The target is a DUF370 domain-containing protein from Marinitoga: MAIINVTKNSFIIAERIHSIIPEKFSHFKRLKKEHRNTTSLVDLTYGKSVKSILFTDSGHMFLLAIPVNKIFEKIRRVNEQ

The starting antibody Fv, numbered sequentially along each chain: VH: EVQLVESGAEVKKPGSSVKVSCKASGGTSILDYMSWVRQAPGQGLEWMGRIGRRSGVTRYAQKFQGRVTITADESTSTAYMELSSLRSEDTAVYYCARFVLTESFFYREYWGQGTTVTVSS VL: QSALTQPASVSGSLGQSVTISCTGTSSDIGRYGFVSWYQQHPGKAPNLMIYDTNRRSGVSNRFSGSKSGNTASLTISGLQAEDEADYYCSSFSVDEWQVFGGGTKLTVL

The predicted pose of the binder on its target:
């Protein structure tokens, strides 16, 4: 089980990642509006600007303040193990 | 360049099974997936299922749940789709499709040439 | 499984523009926020043209994707003979990794 940290205190299981979308190619404002009262959208930005959306195979959507290139850096380290 | 090479055409009887292979070139990552999509003559595209090529994690379309099994052999870079209890309506071209998530373009997508499966008595 | 609805056929003359629609429910196009478009010539595998509203590298700028509400659209401007093909929209849902529309046959007159 490979783990990447997406905040200081939050971790994603890398094997569960479905897709990763940069903020500028996403519709995150609409997703936030539509999923405001559900548990499927998880905002992990802690007030910072959204930089990416990460989808897991469980149907969850994570709003992240980490740009996609940094997420792929972390994934690359896990792949090298 | 990356290529996907599928196994050859098959003729099968109703009630039997078929196993289609798809060999991919290049390395793998945890974000490298293989899907199967079929197309019956004169019909549209229909997604069947997918596997994470490194993780082995599968997901299947509800329509095929219980009849389809997708596996991957990382050492040979080959994925397999097996469809059981074949019927005449399973006659189709079966495509493998590879999805690789990348930071520069979301993901890269590659398709095999298709495997024709004919189910007849 | 959700259905993505496309017109069965559209046509246009050389040099004109055509638009192909793809309509789903809010649980399809609206839920995950993107749709893809594929081109398929006879006897060939599908080829990804548009990922969400963004053109893939190497795809002509005559192809553009847009989305409004639960409808995505593929617009092809300056129609050429080689644009005659089948076009599929695609999205994904909670229960399915990928779903396809029924396909649209484009005829270039």
């Amino acid at each position: 089980m490979a783990i990447i940290n997406v905040t200081k205190n939050s971790f994603i299981i890398a094997e569960r990642i479905h897709s990763i979308i940069p903020e500028k190619f996403s519709h995150f404002k609409r997703l936030k509006k539509e999923h405001r009262n559900t548990t499927s959208l998880v905002d992990l930005t802690y007030g910072k600007s959204v930089k990416s959306i990460l989808f897991t195979d469980s149907g969850h959507m994570f709003l992240l303040a980490i740009p996609v290139n940094k997420i792929f850096e972390k994934i690359r380290r896990v792949n090298e193990q | 360049e990356v290529q996907l090479v599928e196994s050859g055409a098959e003729v099968k009887k109703p009630g039997s099974s078929v196993k289609v292979s798809c060999k991919a070139s290049g390395g793998t990552s945890i974000l490298d997936y293989m899907s199967w999509v079929r197309q019956a003559p004169g019909q549209g595209l229909e997604w069947m299922g997918r596997i994470g090529r490194r993780s082995g994690v599968t997901r299947y379309a509800q329509k095929f749940q219980g009849r389809v099994t997708i596996t991957a052999d990382e050492s040979t870079s080959t994925a397999y789709m097996e469809l059981s209890s074949l019927r005449s309506e399973d006659t189709a071209v079966y495509y493998c499709a590879r999805f690789v998530l990348t930071e520069s373009f979301f993901y890269r997508e590659y398709w095999g040439q298709g495997t024709t499966v004919t189910v007849s008595s | 499984q959700s259905a993505l609805t496309q017109p069965a056929s559209v046509s246009g003359s050389l040099g004109q523009s055509v638009t192909i629609s793809c309509t789903g429910t809010s649980s399809d196009i609206g839920r995950y926020g993107f749709v893809s478009w594929y081109q398929q010539h006879p006897g060939k595998a599908p080829n990804l043209m548009i990922y969400d509203t963004n053109r893939r590298s190497g795809v002509s700028n005559r192809f553009s994707g847009s989305k409004s509400g639960n409808t995505a659209s593929l617009t092809i401007s300056g129609l050429q003979a080689e644009d005659e093909a089948d076009y599929y929209c695609s999205s994904f849902s909670v229960d399915e990794w990928q779903v396809f529309g029924g396909g649209t046959k484009l005829t270039v007159l």

All structures here are modelled, so every effect on binding is a prediction rather than a measurement.

How does binding shift, if at all, with light-chain F34L?

Result: Predicted binding shifts upward. Phe34 rests against target Ile21, while Leu34 reaches both Ile21 and Phe55, suggesting that a smaller, branched side chain fits this hydrophobic patch better. This variant becomes the working design.

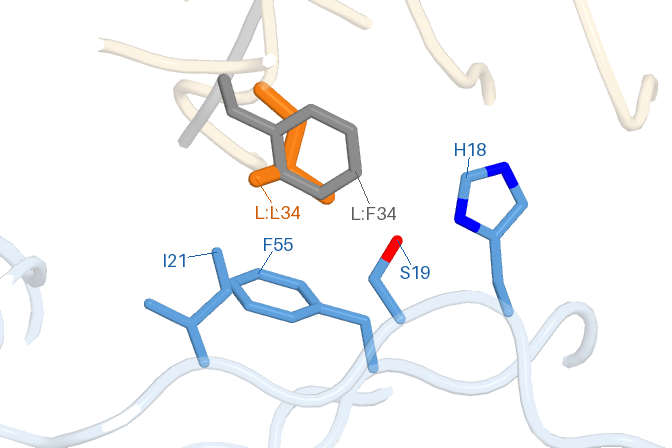
Light-chain F34L, with the old side chain overlaid in gray, the new one in orange, and target His18, Ser19, Ile21 and Phe55 in blue. Dashes in these pictures mark polar contacts in a single prediction; only those that persist from model to model count as bonds in the text.

Is binding preserved, improved or reduced following heavy-chain S55E + light-chain F92H?

Result: Greatly reduced, by prediction. Beforehand, heavy-chain Ser55 touches target Glu15 and light-chain Phe92 touches target His18. The variant cannot be placed reliably. Repulsion between the new glutamate and Glu15 is plausible, but neither change is tested alone.

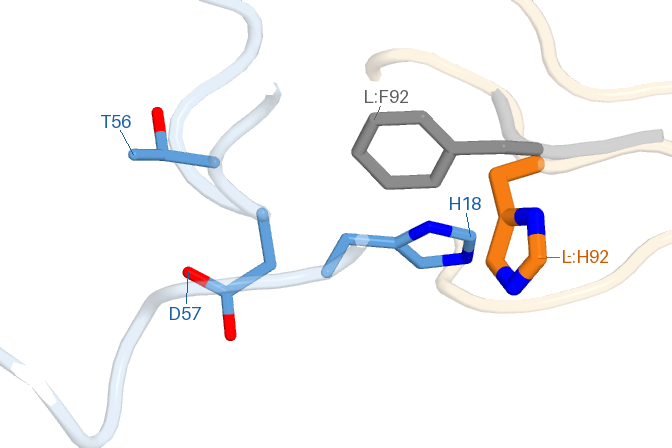
Light-chain F92H, overlaid on the earlier pose near target His18, Thr56 and Asp57.

Which binds more strongly, heavy-chain F106S or the working design?

Result: The working design, by a wide predicted margin. Phe106 lies against target Phe25, whereas the serine variant has no dependable pose. A small polar side chain probably cannot replace that contact between aromatic rings.

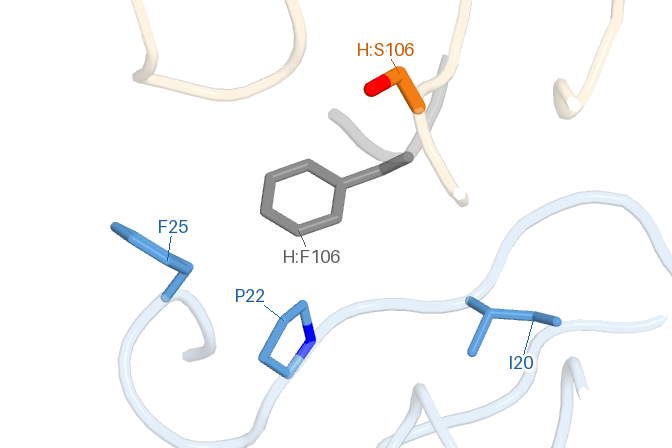
Heavy-chain F106S, overlaid on the earlier pose near target Ile20, Pro22 and Phe25.

How would heavy-chain L31I + light-chain L34R change the interaction?

Result: It would be expected to weaken it greatly. Heavy-chain Ile31 keeps target Ile17 and Ile75 but loses Phe72. Light-chain Arg34 retains target Ile21 and Phe55 and adds a hydrogen bond to Ser19, yet brings a charge into hydrophobic surroundings. Either change could be costly, as could the lost backbone hydrogen bond from light-chain Trp97 to target His18.

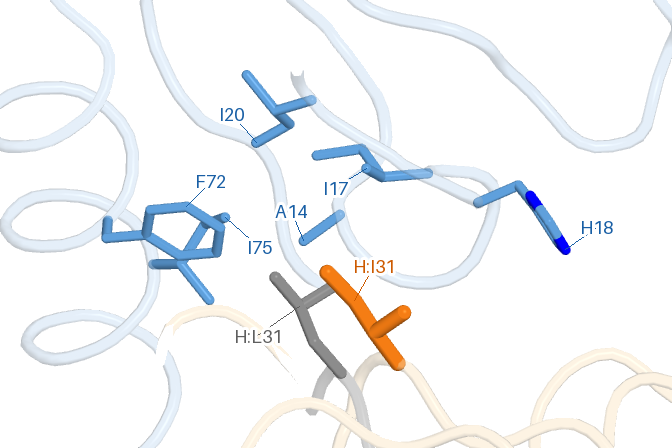
Heavy-chain L31I beside target Ile17, Phe72 and Ile75.

Is binding increased, decreased or unchanged by heavy-chain E103D + light-chain Y32N?

Result: Sharply decreased in the model. Heavy-chain Glu103 touches target Phe72 and forms a salt bridge with Arg76, while light-chain Tyr32 covers target Phe55, Gly59 and Met61. The shorter replacements may fail to reach these partners, though there is no trustworthy pose to confirm it.

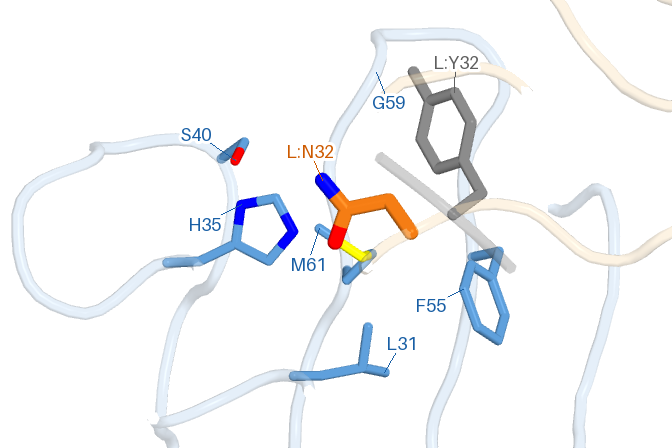
Light-chain Y32N, overlaid on the earlier pose near target Phe55, Gly59 and Met61.

Which way, if any, does binding move with heavy-chain Y33H + light-chain L34F?

Result: Predicted binding moves far downward. Heavy-chain Tyr33 hydrogen-bonds to the backbone of target Ile17, and light-chain Leu34 meets target Ile21 and Phe55. Neither replacement holds a steady contact, and the binder shifts position. Phenylalanine is already the poorer choice at 34, so the histidine's share is uncertain.

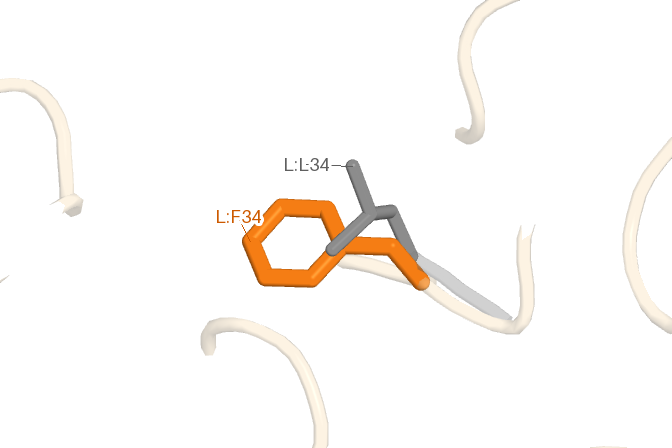
Light-chain L34F, with the old binder overlaid on the new pose.

Do heavy-chain G52A + light-chain F92L preserve, improve or reduce binding?

Result: They improve computed binding, and both join the working design. Heavy-chain Ala52 sets a methyl group against target Glu15, where glycine has no lasting contact, and heavy-chain Arg50 gains a hydrogen bond to that glutamate's backbone. Light-chain Leu92 touches target His18, as phenylalanine does. A closer fit around Glu15 may help, but the credit belongs to the pair.

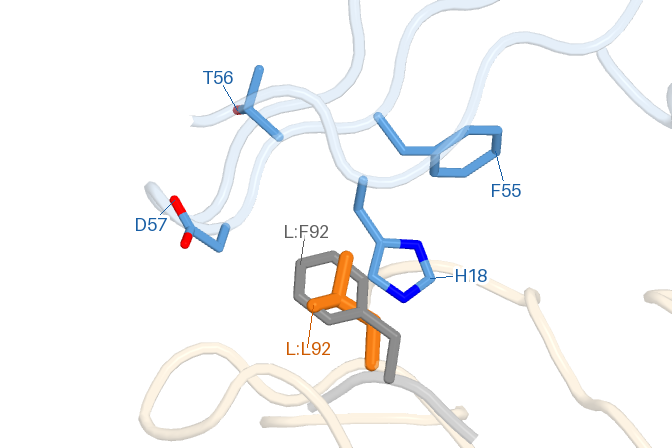
Light-chain F92L beside target His18, Phe55, Thr56 and Asp57.

How does light-chain L34N rank against the working design?

Result: The working design is predicted to bind far more strongly. Leu34 sits against target Phe55, but Asn34 only grazes Ile21 and Phe55. Light-chain Tyr51 also loses its hydrogen bond to target Ser19. Asparagine is roughly leucine's size, so its polarity is the likely problem.

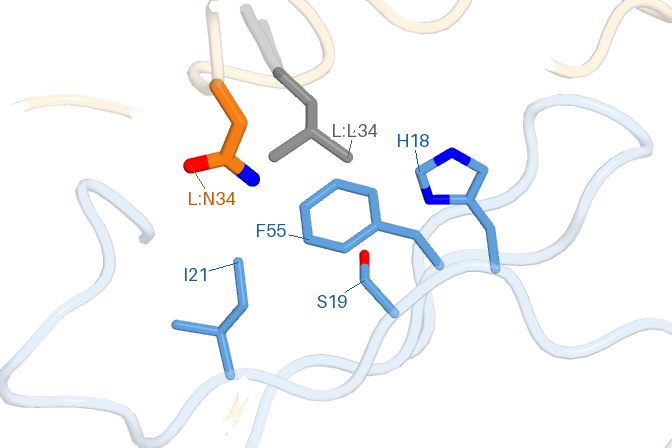
Light-chain L34N beside target Ser19, Ile21 and Phe55.

What would light-chain L92A + W97F do to the interaction?

Result: It would weaken the modelled interaction severely. Ala92 keeps little of leucine's contact with target His18. Trp97 spans target Ile17, His18 and Asp57, whereas Phe97 retains only His18. Both changes remove bulk around the same histidine, and new contacts there from heavy-chain Tyr107 apparently cannot compensate.

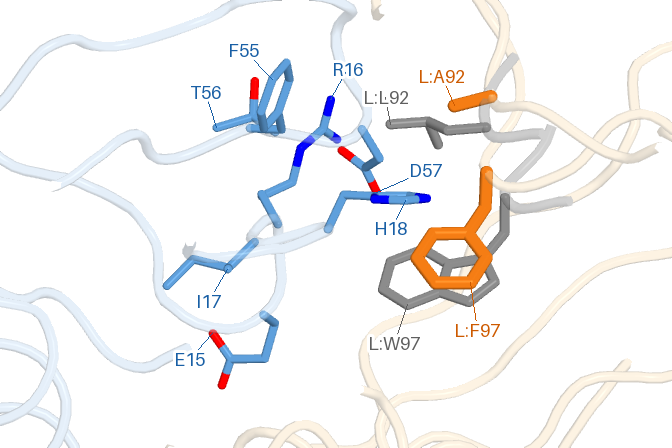
Light-chain L92A + W97F around target Ile17, His18 and Asp57.

Would you class binding after heavy-chain I30V + F99L as increased, decreased or unchanged?

Result: Increased, by prediction, and the working design takes both. Ile30 contacts target Ala2, Ala14, Glu15, Ile75 and Asn79, while Val30 settles on the helical face of Phe72, Ile75 and Arg76. Position 99 gives up a faint contact with target His18, and heavy-chain Phe105 gains one with target Ile21. The loops may seat better, but the contacts do not clearly explain the gain.

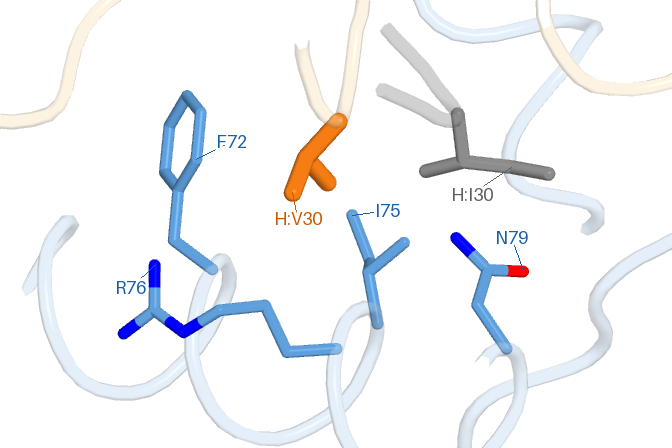
Heavy-chain I30V, with the old binder overlaid, near target Phe72, Ile75, Arg76 and Asn79.

Does binding shift with light-chain S93Y + V94L, and if so, how?

Result: Computed binding drops steeply. Ser93 has no stable target contact, and Val94 only brushes target Asp57 and Gly59. The variant yields no reliable pose, so contacts leave the drop unexplained, although larger side chains might crowd this loop.

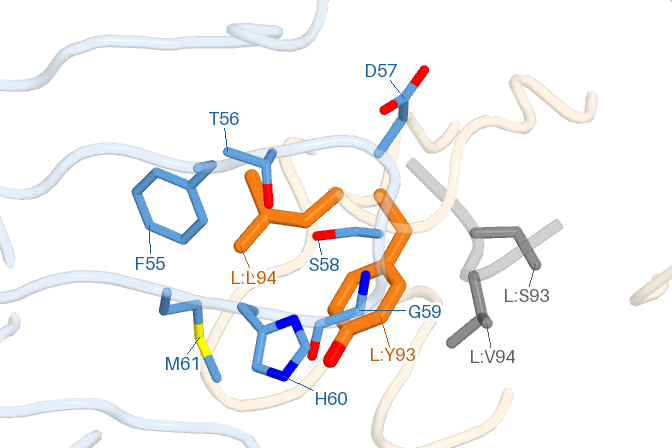
Light-chain S93Y + V94L, overlaid on the earlier pose near target Asp57 and Gly59.

After heavy-chain R59P + T102D, is binding preserved, improved or reduced?

Result: Predicted binding is much reduced. Arg59 forms a salt bridge with target Asp57, despite lying near target Arg16, and Thr102 skims target Val68 and Phe72. The variant's placement is uncertain. Proline removes the charge and may distort the backbone, while aspartate may suit its hydrophobic neighbours poorly.

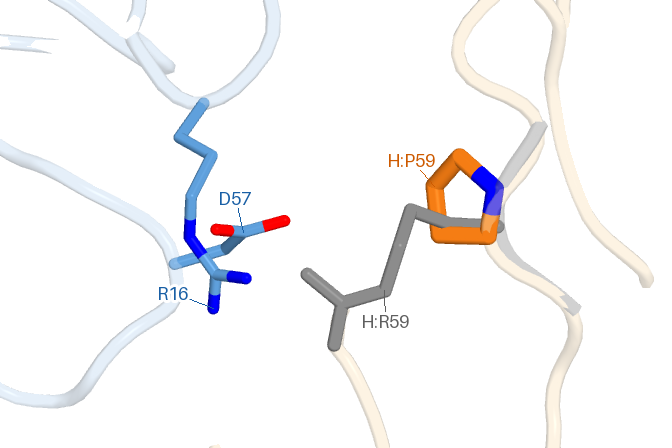
Heavy-chain R59P, overlaid on the earlier pose near target Arg16 and Asp57.

Between light-chain T53S + L92Q and the working design, which holds the target more tightly?

Result: The working design is predicted to be stronger. Thr53 hydrogen-bonds to target His27, which Ser53 scarcely reaches. Gln92 keeps target His18 but trades leucine's contact with Asp57 for a hydrogen bond to the Thr56 backbone. Light-chain Lys67 also loses its backbone hydrogen bond to target Arg30. The new bond seems insufficient to repay these losses.

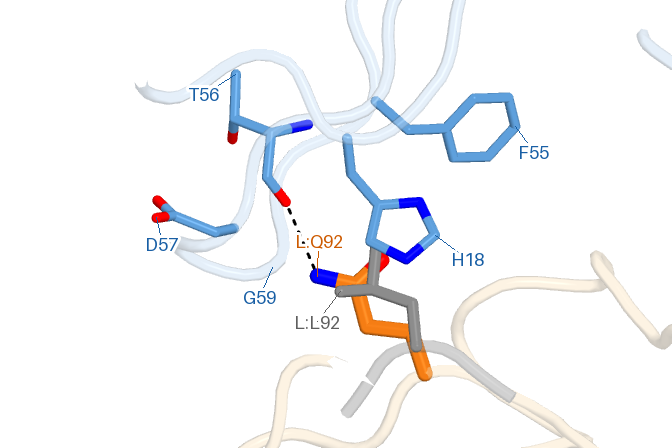
Light-chain L92Q beside target His18, Thr56 and Asp57.

How would heavy-chain V57G affect the interaction?

Result: It likely wouldn't, as predicted binding is about the same. Val57 leans on target Glu15, which glycine hardly touches, and heavy-chain Ser55 loses its packing there too. These contacts appear dispensable, though the working design keeps valine.

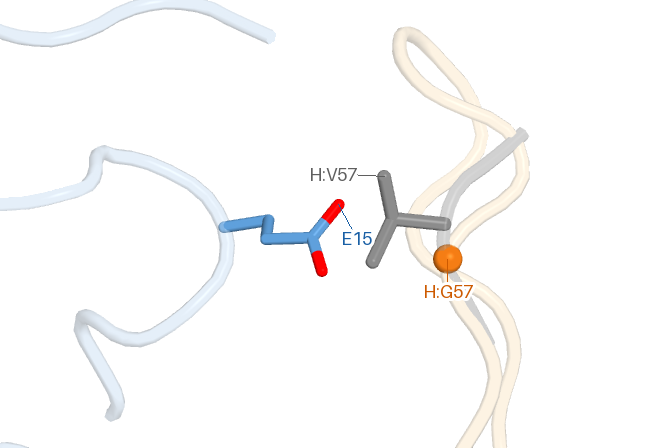
Heavy-chain V57G beside target Glu15.

Do heavy-chain V57H + light-chain Y32N leave binding increased, decreased or unchanged?

Result: Greatly decreased in the model. Heavy-chain His57 touches target Glu15, as valine does. Light-chain Tyr32 covers target Phe55, Gly59 and Met61 and hydrogen-bonds to the Gly59 backbone, but Asn32 merely grazes target Leu31 and Phe55. Both variants containing Y32N fare badly, which implicates the lost tyrosine without isolating it.

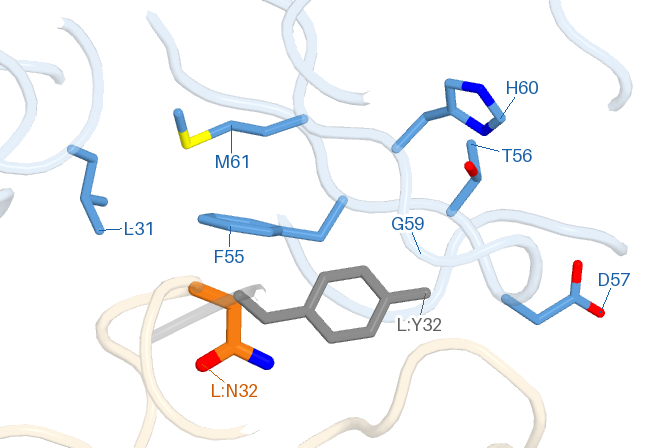
Light-chain Y32N beside target Leu31, Phe55, Gly59 and Met61.

The best design overall carries heavy-chain I30V + G52A + F99L and light-chain F34L + F92L, and is predicted to bind far better than the start: VH: EVQLVESGAEVKKPGSSVKVSCKASGGTSVLDYMSWVRQAPGQGLEWMGRIARRSGVTRYAQKFQGRVTITADESTSTAYMELSSLRSEDTAVYYCARLVLTESFFYREYWGQGTTVTVSS VL: QSALTQPASVSGSLGQSVTISCTGTSSDIGRYGLVSWYQQHPGKAPNLMIYDTNRRSGVSNRFSGSKSGNTASLTISGLQAEDEADYYCSSLSVDEWQVFGGGTKLTVL

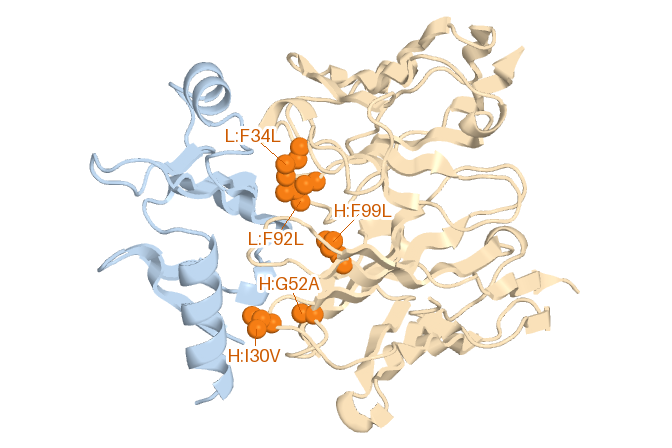
The final complex, with the target in pale blue, the binder in pale orange, and side chains that differ from the start as orange spheres.

What, then, does this target want? The predictions most clearly favor leucine at light-chain 34, against target Phe55, over phenylalanine or asparagine. They also favor phenylalanine over serine at heavy-chain 106, although in the final model it is heavy-chain Phe105 that covers target Ile21, Pro22 and Phe25.

The remaining preferences come from paired changes and are less certain. On the light chain, the predictions favor aromatic Tyr32 over target Phe55 and Met61, hydrophobic Leu92 and bulky Trp97 around target His18, and Thr53 hydrogen-bonded to target His27. On the heavy chain, they favor aliphatic Val30 and Leu31 against target Phe72 and Ile75, Tyr33 bonded to the target backbone, and small Ala52 beside target Glu15. They also favor keeping the salt bridges from heavy-chain Glu103 and Arg59 to target Arg76 and Asp57, respectively.

Heavy-chain 57 tolerates losing its side chain. Elsewhere, the predictions argue against making hydrophobic contacts polar or charged, trimming light-chain Leu92 and Trp97 together, enlarging light-chain 93 and 94 together and, more tentatively, placing an acid beside target Glu15.